# Side-chain swaps in a minibinder against an FMN reductase-like protein

A loop lysine, next to a histidine, marks one edge of the site on the target, an NADPH-dependent FMN reductase-like domain-containing protein. All structures, and all verdicts on whether a swap strengthens, weakens or maintains binding, are computed rather than measured.

Target sequence: MTSIGIIAGSTRPGAFNPQVVSWVKEQLDAADVDSTVINFADYNLPVLDEEIPGGAHKYANEHTKAWGAALEPFDGYILVTPEYNHSVPGPLKNAIDFVGSEFAHKPVAFVSYGADKGVRAVEAWRSVFANFRAATVRDVAAFSIFTDATDGTFTPQEVSTAPFAGLLKDLLAWAEGFAVVRDRLTAQMVG

Starting binder sequence: GEERKRVIEEVLEIFEDNEDMSPHNGLMVYEYYVQLYPELKDELRELFREKIRELIRRRRRRR

The predicted pose of the binder on its target:
């Protein structure tokens, strides 16, 4: 059974993130998709303190080991991300910078939000995840903090939610296909 | 010499510290080390093949 990690979290007071994350979880539950919310803020990650890059999977700190273990057992991911200053949010980028191999040969899809729906952050994330050998899903569910919210309450419009069905369809299909890719590459190594 | 021995020991420690690592993650660690130490490519390949086989066997015993 395909399992999806919903990567969540924000350190900004009054953050919109939890509401968008809850909506994503509800969509996956309604589709009977096995999913887990993974909130980076629960892992108390400091500014990056690993001497060795995450590619070696040689984590020195307990917080990194816990974070990596929380991310690893999924077939694909949905990253729920704001856009800060036309780019990725610093704290979430810092969390992602701790790890890497956990995402290799897996699909990642994006649900974004912000003043301009967070679309520039998504494009920056695609470059980050490409470095990890992840495949990023084309369709994005992007939400405006102005038209998809009412007085700080997430109230998404149909035009903003409509792309999620296609996003999920591709994510699930890719997750299934990339499990085969990972098995094939491993088999080629071990003969 | 001494660098070869150090690298081999470092790889062994990674597998000891990550007994639950997926076989595929083991492969990604191999790719990382081969890029850093291309002169050890053949020895790293043999070592990683053995260790990844162990990871596969361990996961099968849990199921």
């Amino acid at each position: 059974m395909t399992s999806i990690g919903i990567i969540a979290g924000s350190t900004r007071p009054g953050a919109f993130n939890p509401q968008v994350v809850s909506w994503v979880k509800e969509q996956l539950d309604a589709a009977d998709v096995d999913s887990t919310v993974i909130n980076f803020a629960d892992y108390n990650l400091p500014v990056l303190d690993e001497e060795i890059p995450g590619g070696a999977h040689k984590y020195a700190n307990e917080h990194t080991k816990a974070w990596g273990a929380a991310l690893e057992p999924f077939d694909g991911y949905i990253l729920v991300t704001p856009e800060y200053n036309h780019s990725v949010p610093g704290p979430l980028k810092n969390a992602i910078d701790f790890v890497g191999s956990e995402f290799a040969h897996k699909p990642v899809a994006f649900v974004s939000y912000g003043a301009d729906k967070g679309v520039r952050a998504v494009e920056a994330w695609r470059s980050v995840f490409a470095n990890f050998r992840a495949a990023t899903v084309r369709d994005v569910a992007a939400f405006s903090i102005f038209t998809d919210a009412t007085d700080g309450t997430f109230t998404p419009q149909e035009v903003s939610t409509a792309p999620f069905a296609g996003l999920l369809k591709d994510l699930l299909a890719w997750a299934e296909g990339f499990a085969v890719v990972r098995d094939r590459l491993t088999a080629q190594m071990v003969g | 010499g001494e660098e070869r021995k150090r690298v081999i020991e470092e790889v062994l420690e990674i597998f000891e510290d990550n007994e639950d690592m997926s076989p595929h993650n083991g492969l990604m660690v191999y790719e990382y080390y081969v890029q850093l130490y291309p002169e050890l490519k053949d020895e790293l390949r043999e070592l990683f093949r053995e260790k990844i086989r162990e990871l596969i066997r361990r996961r099968r015993r849990r199921r």

The 63-residue binder initially sets helix 1 against target Lys58, helix 2 across target Ser101, Ala104 and His105, and helix 3 against target Met189 and Val190. Every swap alters the binder, and each trial is built on and compared with the parent sequence, the best design so far.

## The target's terminal helix and central patch

Trial 1, Tyr30→Leu + Arg53→His + Ile56→Val, gives a large predicted loss. On helix 2, leucine still rests against target Met189. On helix 3, histidine loses arginine's hydrogen bond to the target Val190 backbone, while valine leaves Val190 and only grazes target Thr186. The shorter side chains probably cover this helix less well.

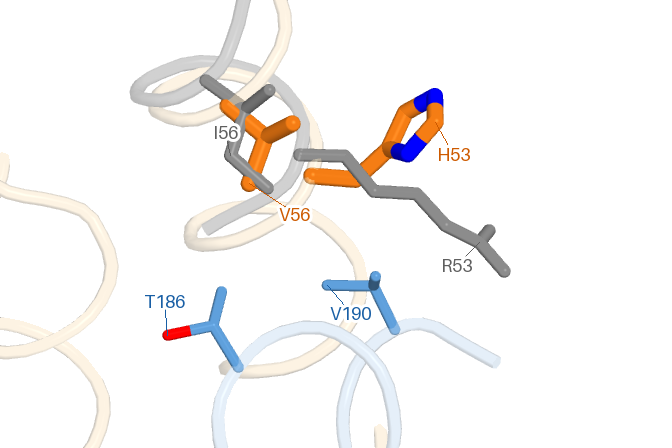
Arg53→His + Ile56→Val near target Thr186 and Val190, with old side chains gray, new ones orange and target residues blue. In every panel, a dashed line is a polar contact in that particular model; a bond that most other predictions lack is treated as absent in the text.

In trial 2, Ile14→Asp + Met28→Phe brings a predicted gain and becomes the parent sequence. On helix 1, aspartate replaces nonpolar contact with a salt bridge to target Lys58, which also pairs with binder Glu10 instead of Glu13. On helix 2, phenylalanine keeps target Ser101 and Ala104 and exchanges His105 for Arg133. Charge pairing, the broad aromatic ring or both may be responsible.

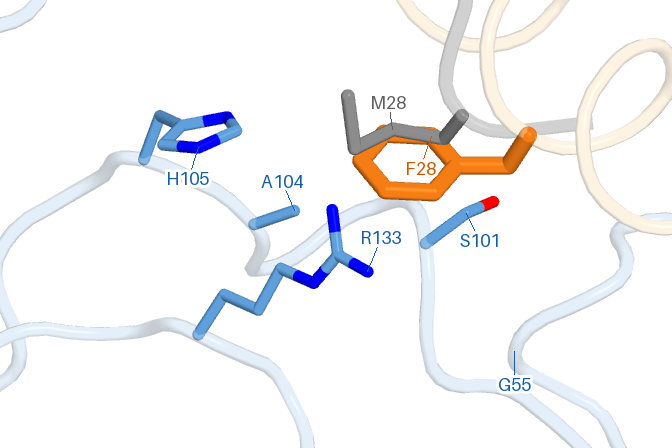
Met28→Phe beside target Ser101, Ala104, His105 and Arg133.

Asn25→Arg + Phe28→Glu, in trial 3, produces a large predicted loss. These helix 2 residues form salt bridges with target Glu72 and Arg133, respectively, but both let go of target Ser101. The new charge pairs apparently cannot make up for the lost hydrogen bond and ring packing, perhaps because charged groups are costly to remove from water.

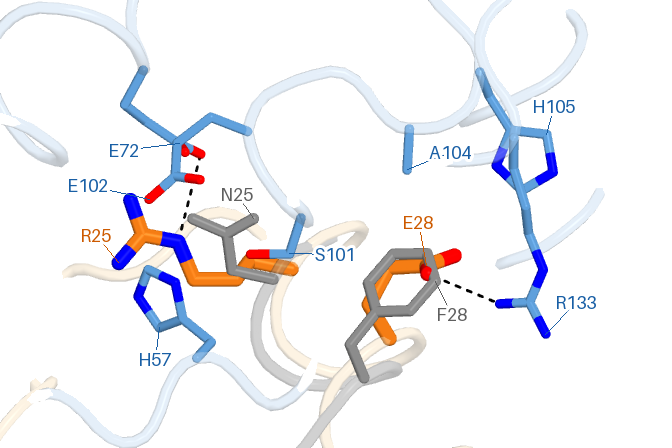
Asn25→Arg + Phe28→Glu with target His57, Glu72, Ser101 and Arg133.

Trial 4 makes Phe28→Met + Glu31→Asp, for a predicted loss. Methionine again touches target His105 instead of Arg133, while the shortened acid on helix 2 keeps its salt bridge to that arginine. Removal of the ring is a plausible cause, although it is not tested alone.

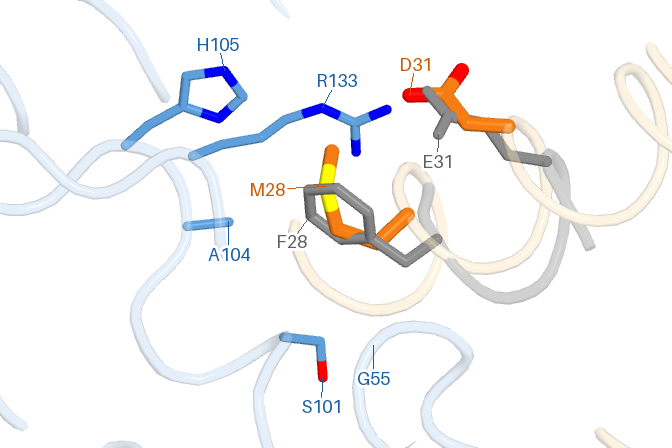
Phe28→Met + Glu31→Asp near target Ala104, His105 and Arg133.

## The target's lysine loop and its surroundings

With Asp14→Glu + Glu31→Asp, trial 5 shows a predicted loss. The longer acid still pairs with target Lys58, but binder Glu10 loses its own bridge to that lysine, and binder Asp31 has no stable link to target Arg133. Both swaps preserve charge, which suggests that reach also matters.

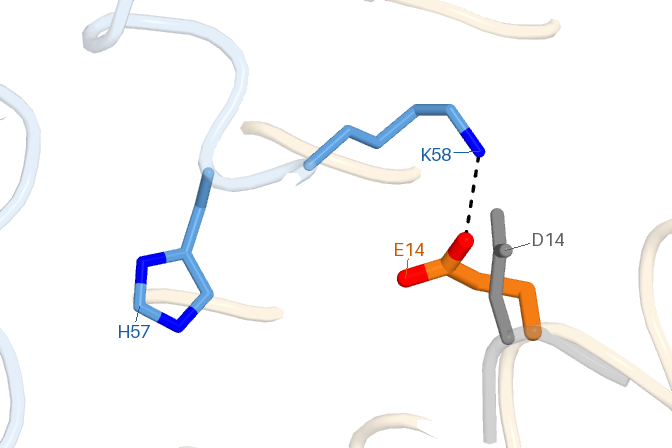
Asp14→Glu beside target His57 and Lys58.

Trial 6 combines Ser22→Arg + Asn25→Thr + Tyr33→Gln, and the predicted loss is large. In the parent sequence, the loop serine lies against target Glu72, and the asparagine and tyrosine on helix 2 hydrogen-bond to target Ser101 and Lys58, respectively. The variant cannot be placed reliably on the target, so no new contacts explain the result.

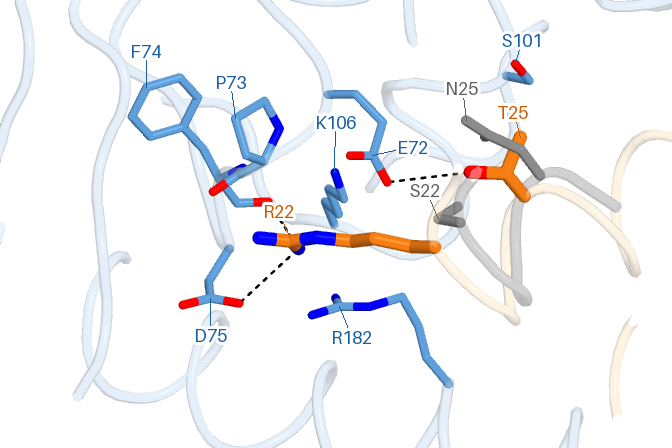
Ser22→Arg + Asn25→Thr with target Glu72, Ser101 and Arg182.

Asp14→Trp + Pro23→His leads to a large predicted loss in trial 7. Tryptophan removes an acidic partner of target Lys58, and histidine replaces a proline that skims target Thr186 from the start of helix 2. The modelled binding position is uncertain, so lost charge pairing and a disturbed helix start are only possibilities.

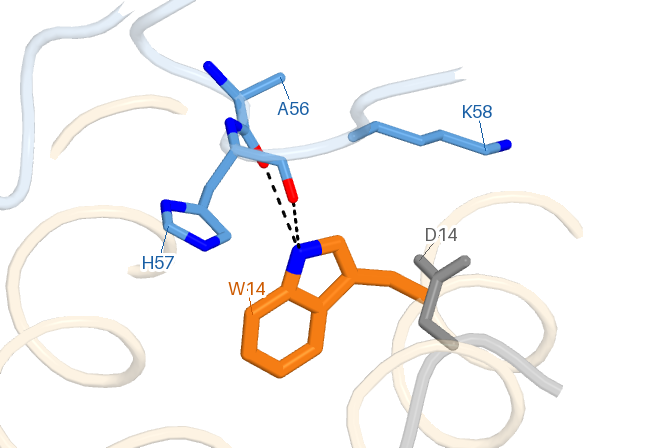
Asp14→Trp near target Ala56, His57 and Lys58.

For trial 8, Tyr30→Leu + Tyr32→Ile + Arg59→Lys, the result is a steep predicted loss. Beforehand, binder Tyr30 meets target Met189, binder Tyr32 covers target Ile52, Ala56 and Lys58, and binder Arg59 on helix 3 pairs with target Glu72. Smaller aliphatic groups may not replace the rings on helix 2, but no dependable arrangement of the complex emerges to support this.

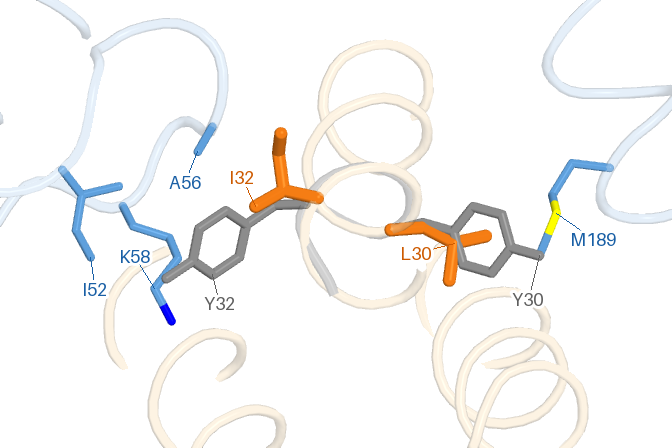
Tyr30→Leu + Tyr32→Ile with target Ile52, Ala56, Lys58 and Met189.

## Binder helix 2 against the target's terminal helix

Trial 9 introduces His24→Met + Leu27→Gly, at a large predicted loss. Methionine gives up histidine's hydrogen bond to target His105 and its contact with Ala104, lying instead along target Arg182, Leu185 and Thr186. Glycine removes the side chain that covers target Leu185, Thr186 and Met189, and may also loosen helix 2. Binder Arg45 loses its hold on the terminal helix as well.

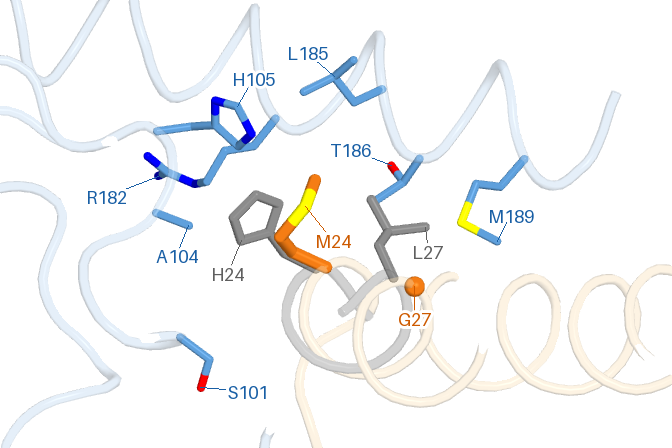
His24→Met + Leu27→Gly near target His105, Arg182, Leu185 and Met189.

In trial 10, Leu27→Ile + Arg49→Asp + Arg59→Pro causes a heavy predicted loss. Isoleucine retains target Leu185 and Met189 but not Thr186, and aspartate still touches target Val190. Proline forfeits the salt bridge to target Glu72 and may distort helix 3, where binder Ile56 parts from target Val190.

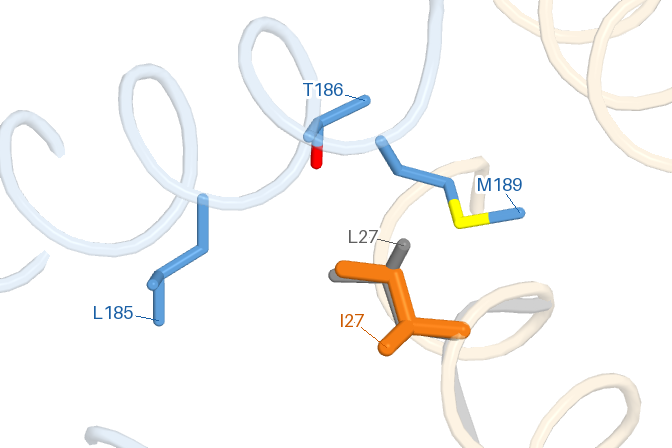
Leu27→Ile against target Leu185, Thr186 and Met189.

## The central patch and its flanks

Trial 11, Asp14→Asn + Val29→Ala, returns a large predicted loss. Asparagine hydrogen-bonds to the target Ala56 backbone and touches Lys58, but that lysine loses its salt bridges to binder positions 10 and 14. On helix 2, alanine meets target Ala56 in place of His57. Neutral contacts may be a poor substitute for charge pairing here, though the smaller alanine could also contribute.

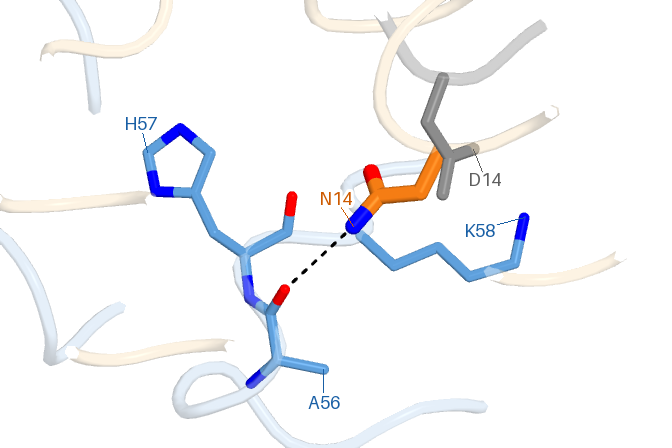
Asp14→Asn beside target Ala56, His57 and Lys58.

Phe28→Met + Gln35→Arg, in trial 12, incurs a large predicted loss. Methionine touches target Ala104 and His105 but lacks the ring's contacts with Ser101 and Arg133. Binder position 35 on helix 2 has no lasting target contact with either side chain. As in trial 4, suspicion falls on the missing ring, although the added positive charge could act indirectly.

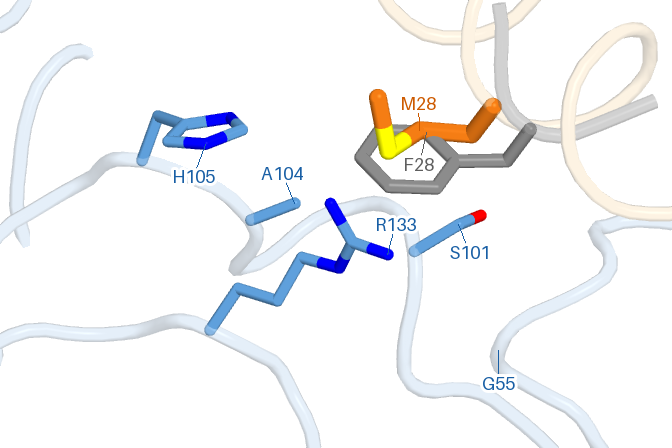
Phe28→Met with target Ser101, Ala104, His105 and Arg133.

Trial 13 applies Glu10→Ser + Pro23→Ala + Arg45→Val, and a large predicted loss follows. Serine drops the salt bridge to target Lys58, while alanine, like proline, scarcely reaches target Thr186. On helix 3, valine cannot reproduce arginine's hydrogen bonds to the backbone of target Gln188 and Met189. The cost probably comes from removing polar links on one or both flanks.

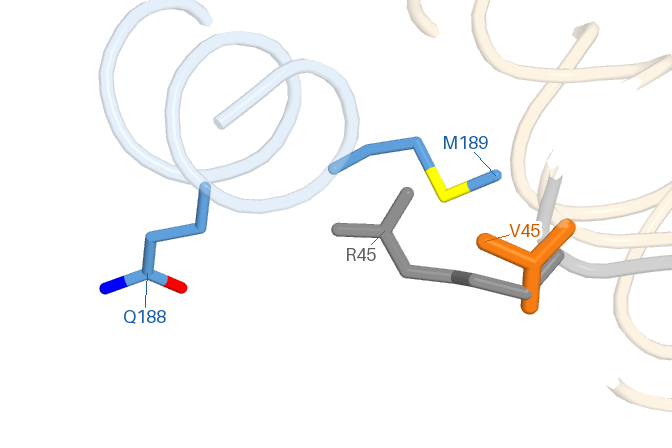
Arg45→Val near target Gln188 and Met189.

In trial 14, Asn18→Gln + Asn25→Ser + Val29→Leu yields a predicted gain and is carried forward as the parent sequence. In the binder loop, where asparagine has no stable partner, the longer glutamine hydrogen-bonds to target His57 and leans on Lys65. Serine preserves the contacts with target His57 and Ser101 and adds a hydrogen bond to Glu72. Leucine lies against target Lys58 instead of His57, and its backbone hydrogen-bonds to that of target Ala56.

Binder Asp17 also gains a salt bridge to target Lys65. Together these changes appear to outweigh the losses, which include binder Glu31's bridge to target Arg133 and binder Tyr33's hydrogen bond to target Lys58.

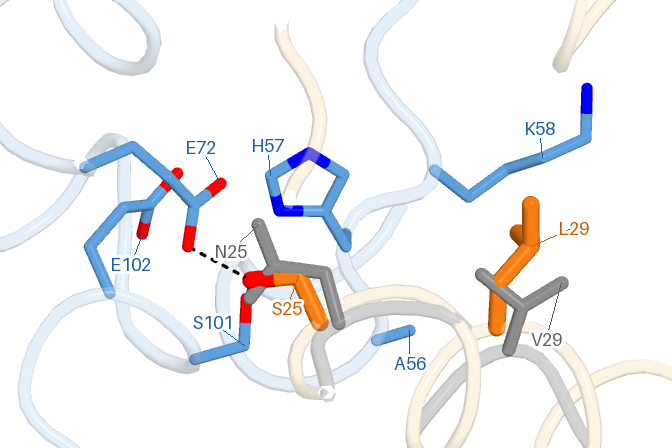
Asn25→Ser + Val29→Leu with target Ala56, His57, Lys58, Glu72 and Ser101.

Trial 15, Lys5→Arg + Glu39→His + Ile56→Gln, leaves predicted binding about the same, and the parent sequence stays. Binder positions 5, on helix 1, and 39, in a loop, do not steadily engage the target before or after. Glutamine touches target Thr186 in place of Val190, suggesting that binder position 56 has some latitude.

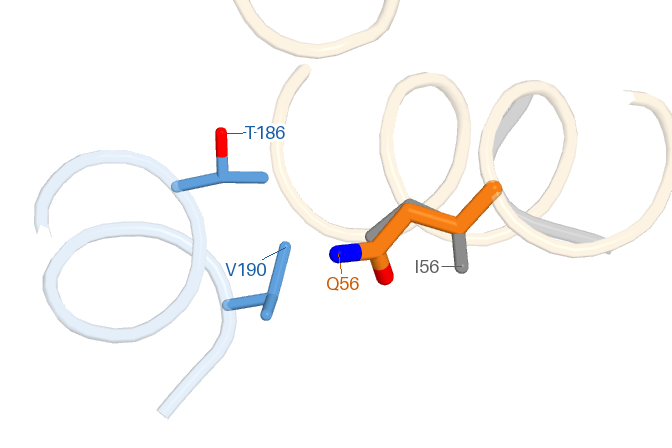
Ile56→Gln beside target Thr186 and Val190.

## The whole interface

The best design comes from trial 14 and carries Ile14→Asp + Asn18→Gln + Asn25→Ser + Met28→Phe + Val29→Leu. It shows a large predicted gain over the start, with a confidently modelled interface.

Final binder sequence: GEERKRVIEEVLEDFEDQEDMSPHSGLFLYEYYVQLYPELKDELRELFREKIRELIRRRRRRR

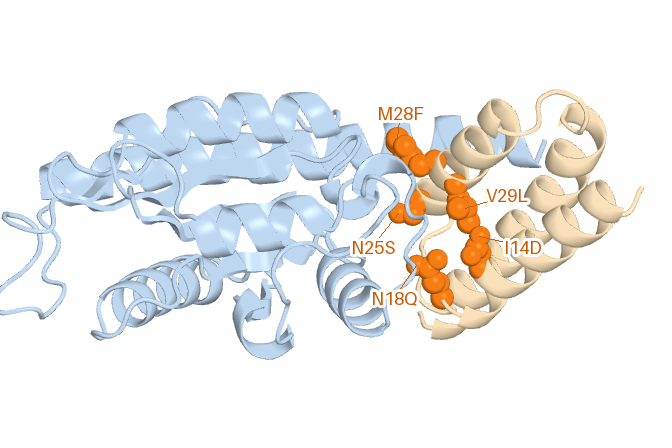
The final complex, with the target pale blue, the binder pale orange and side chains that differ from the start as orange spheres.

Because the swaps come in groups, preferences at single positions are inferences. Around target Lys58, the predictions favor acids at binder positions 10 and 14, preferably aspartate at 14, with packing from binder Leu29, Tyr32 and Tyr33. Nearby, they favor binder Asp17 and Gln18 as polar partners for target Lys65 and His57. At the centre, they favor a small serine at binder position 25, a hydrogen-bonding histidine at 24 and an aromatic ring at 28. Along the target's terminal helix, the favored design keeps the nonpolar surfaces of binder Leu27 and Tyr30 and the long arginines at 45, 49 and 53.

The predictions disfavor designs that remove the acids around target Lys58, put charges at binder positions 25 and 28 together, replace the interface rings, shorten the side chains reaching the terminal helix, or introduce glycine or proline into the contacting helices.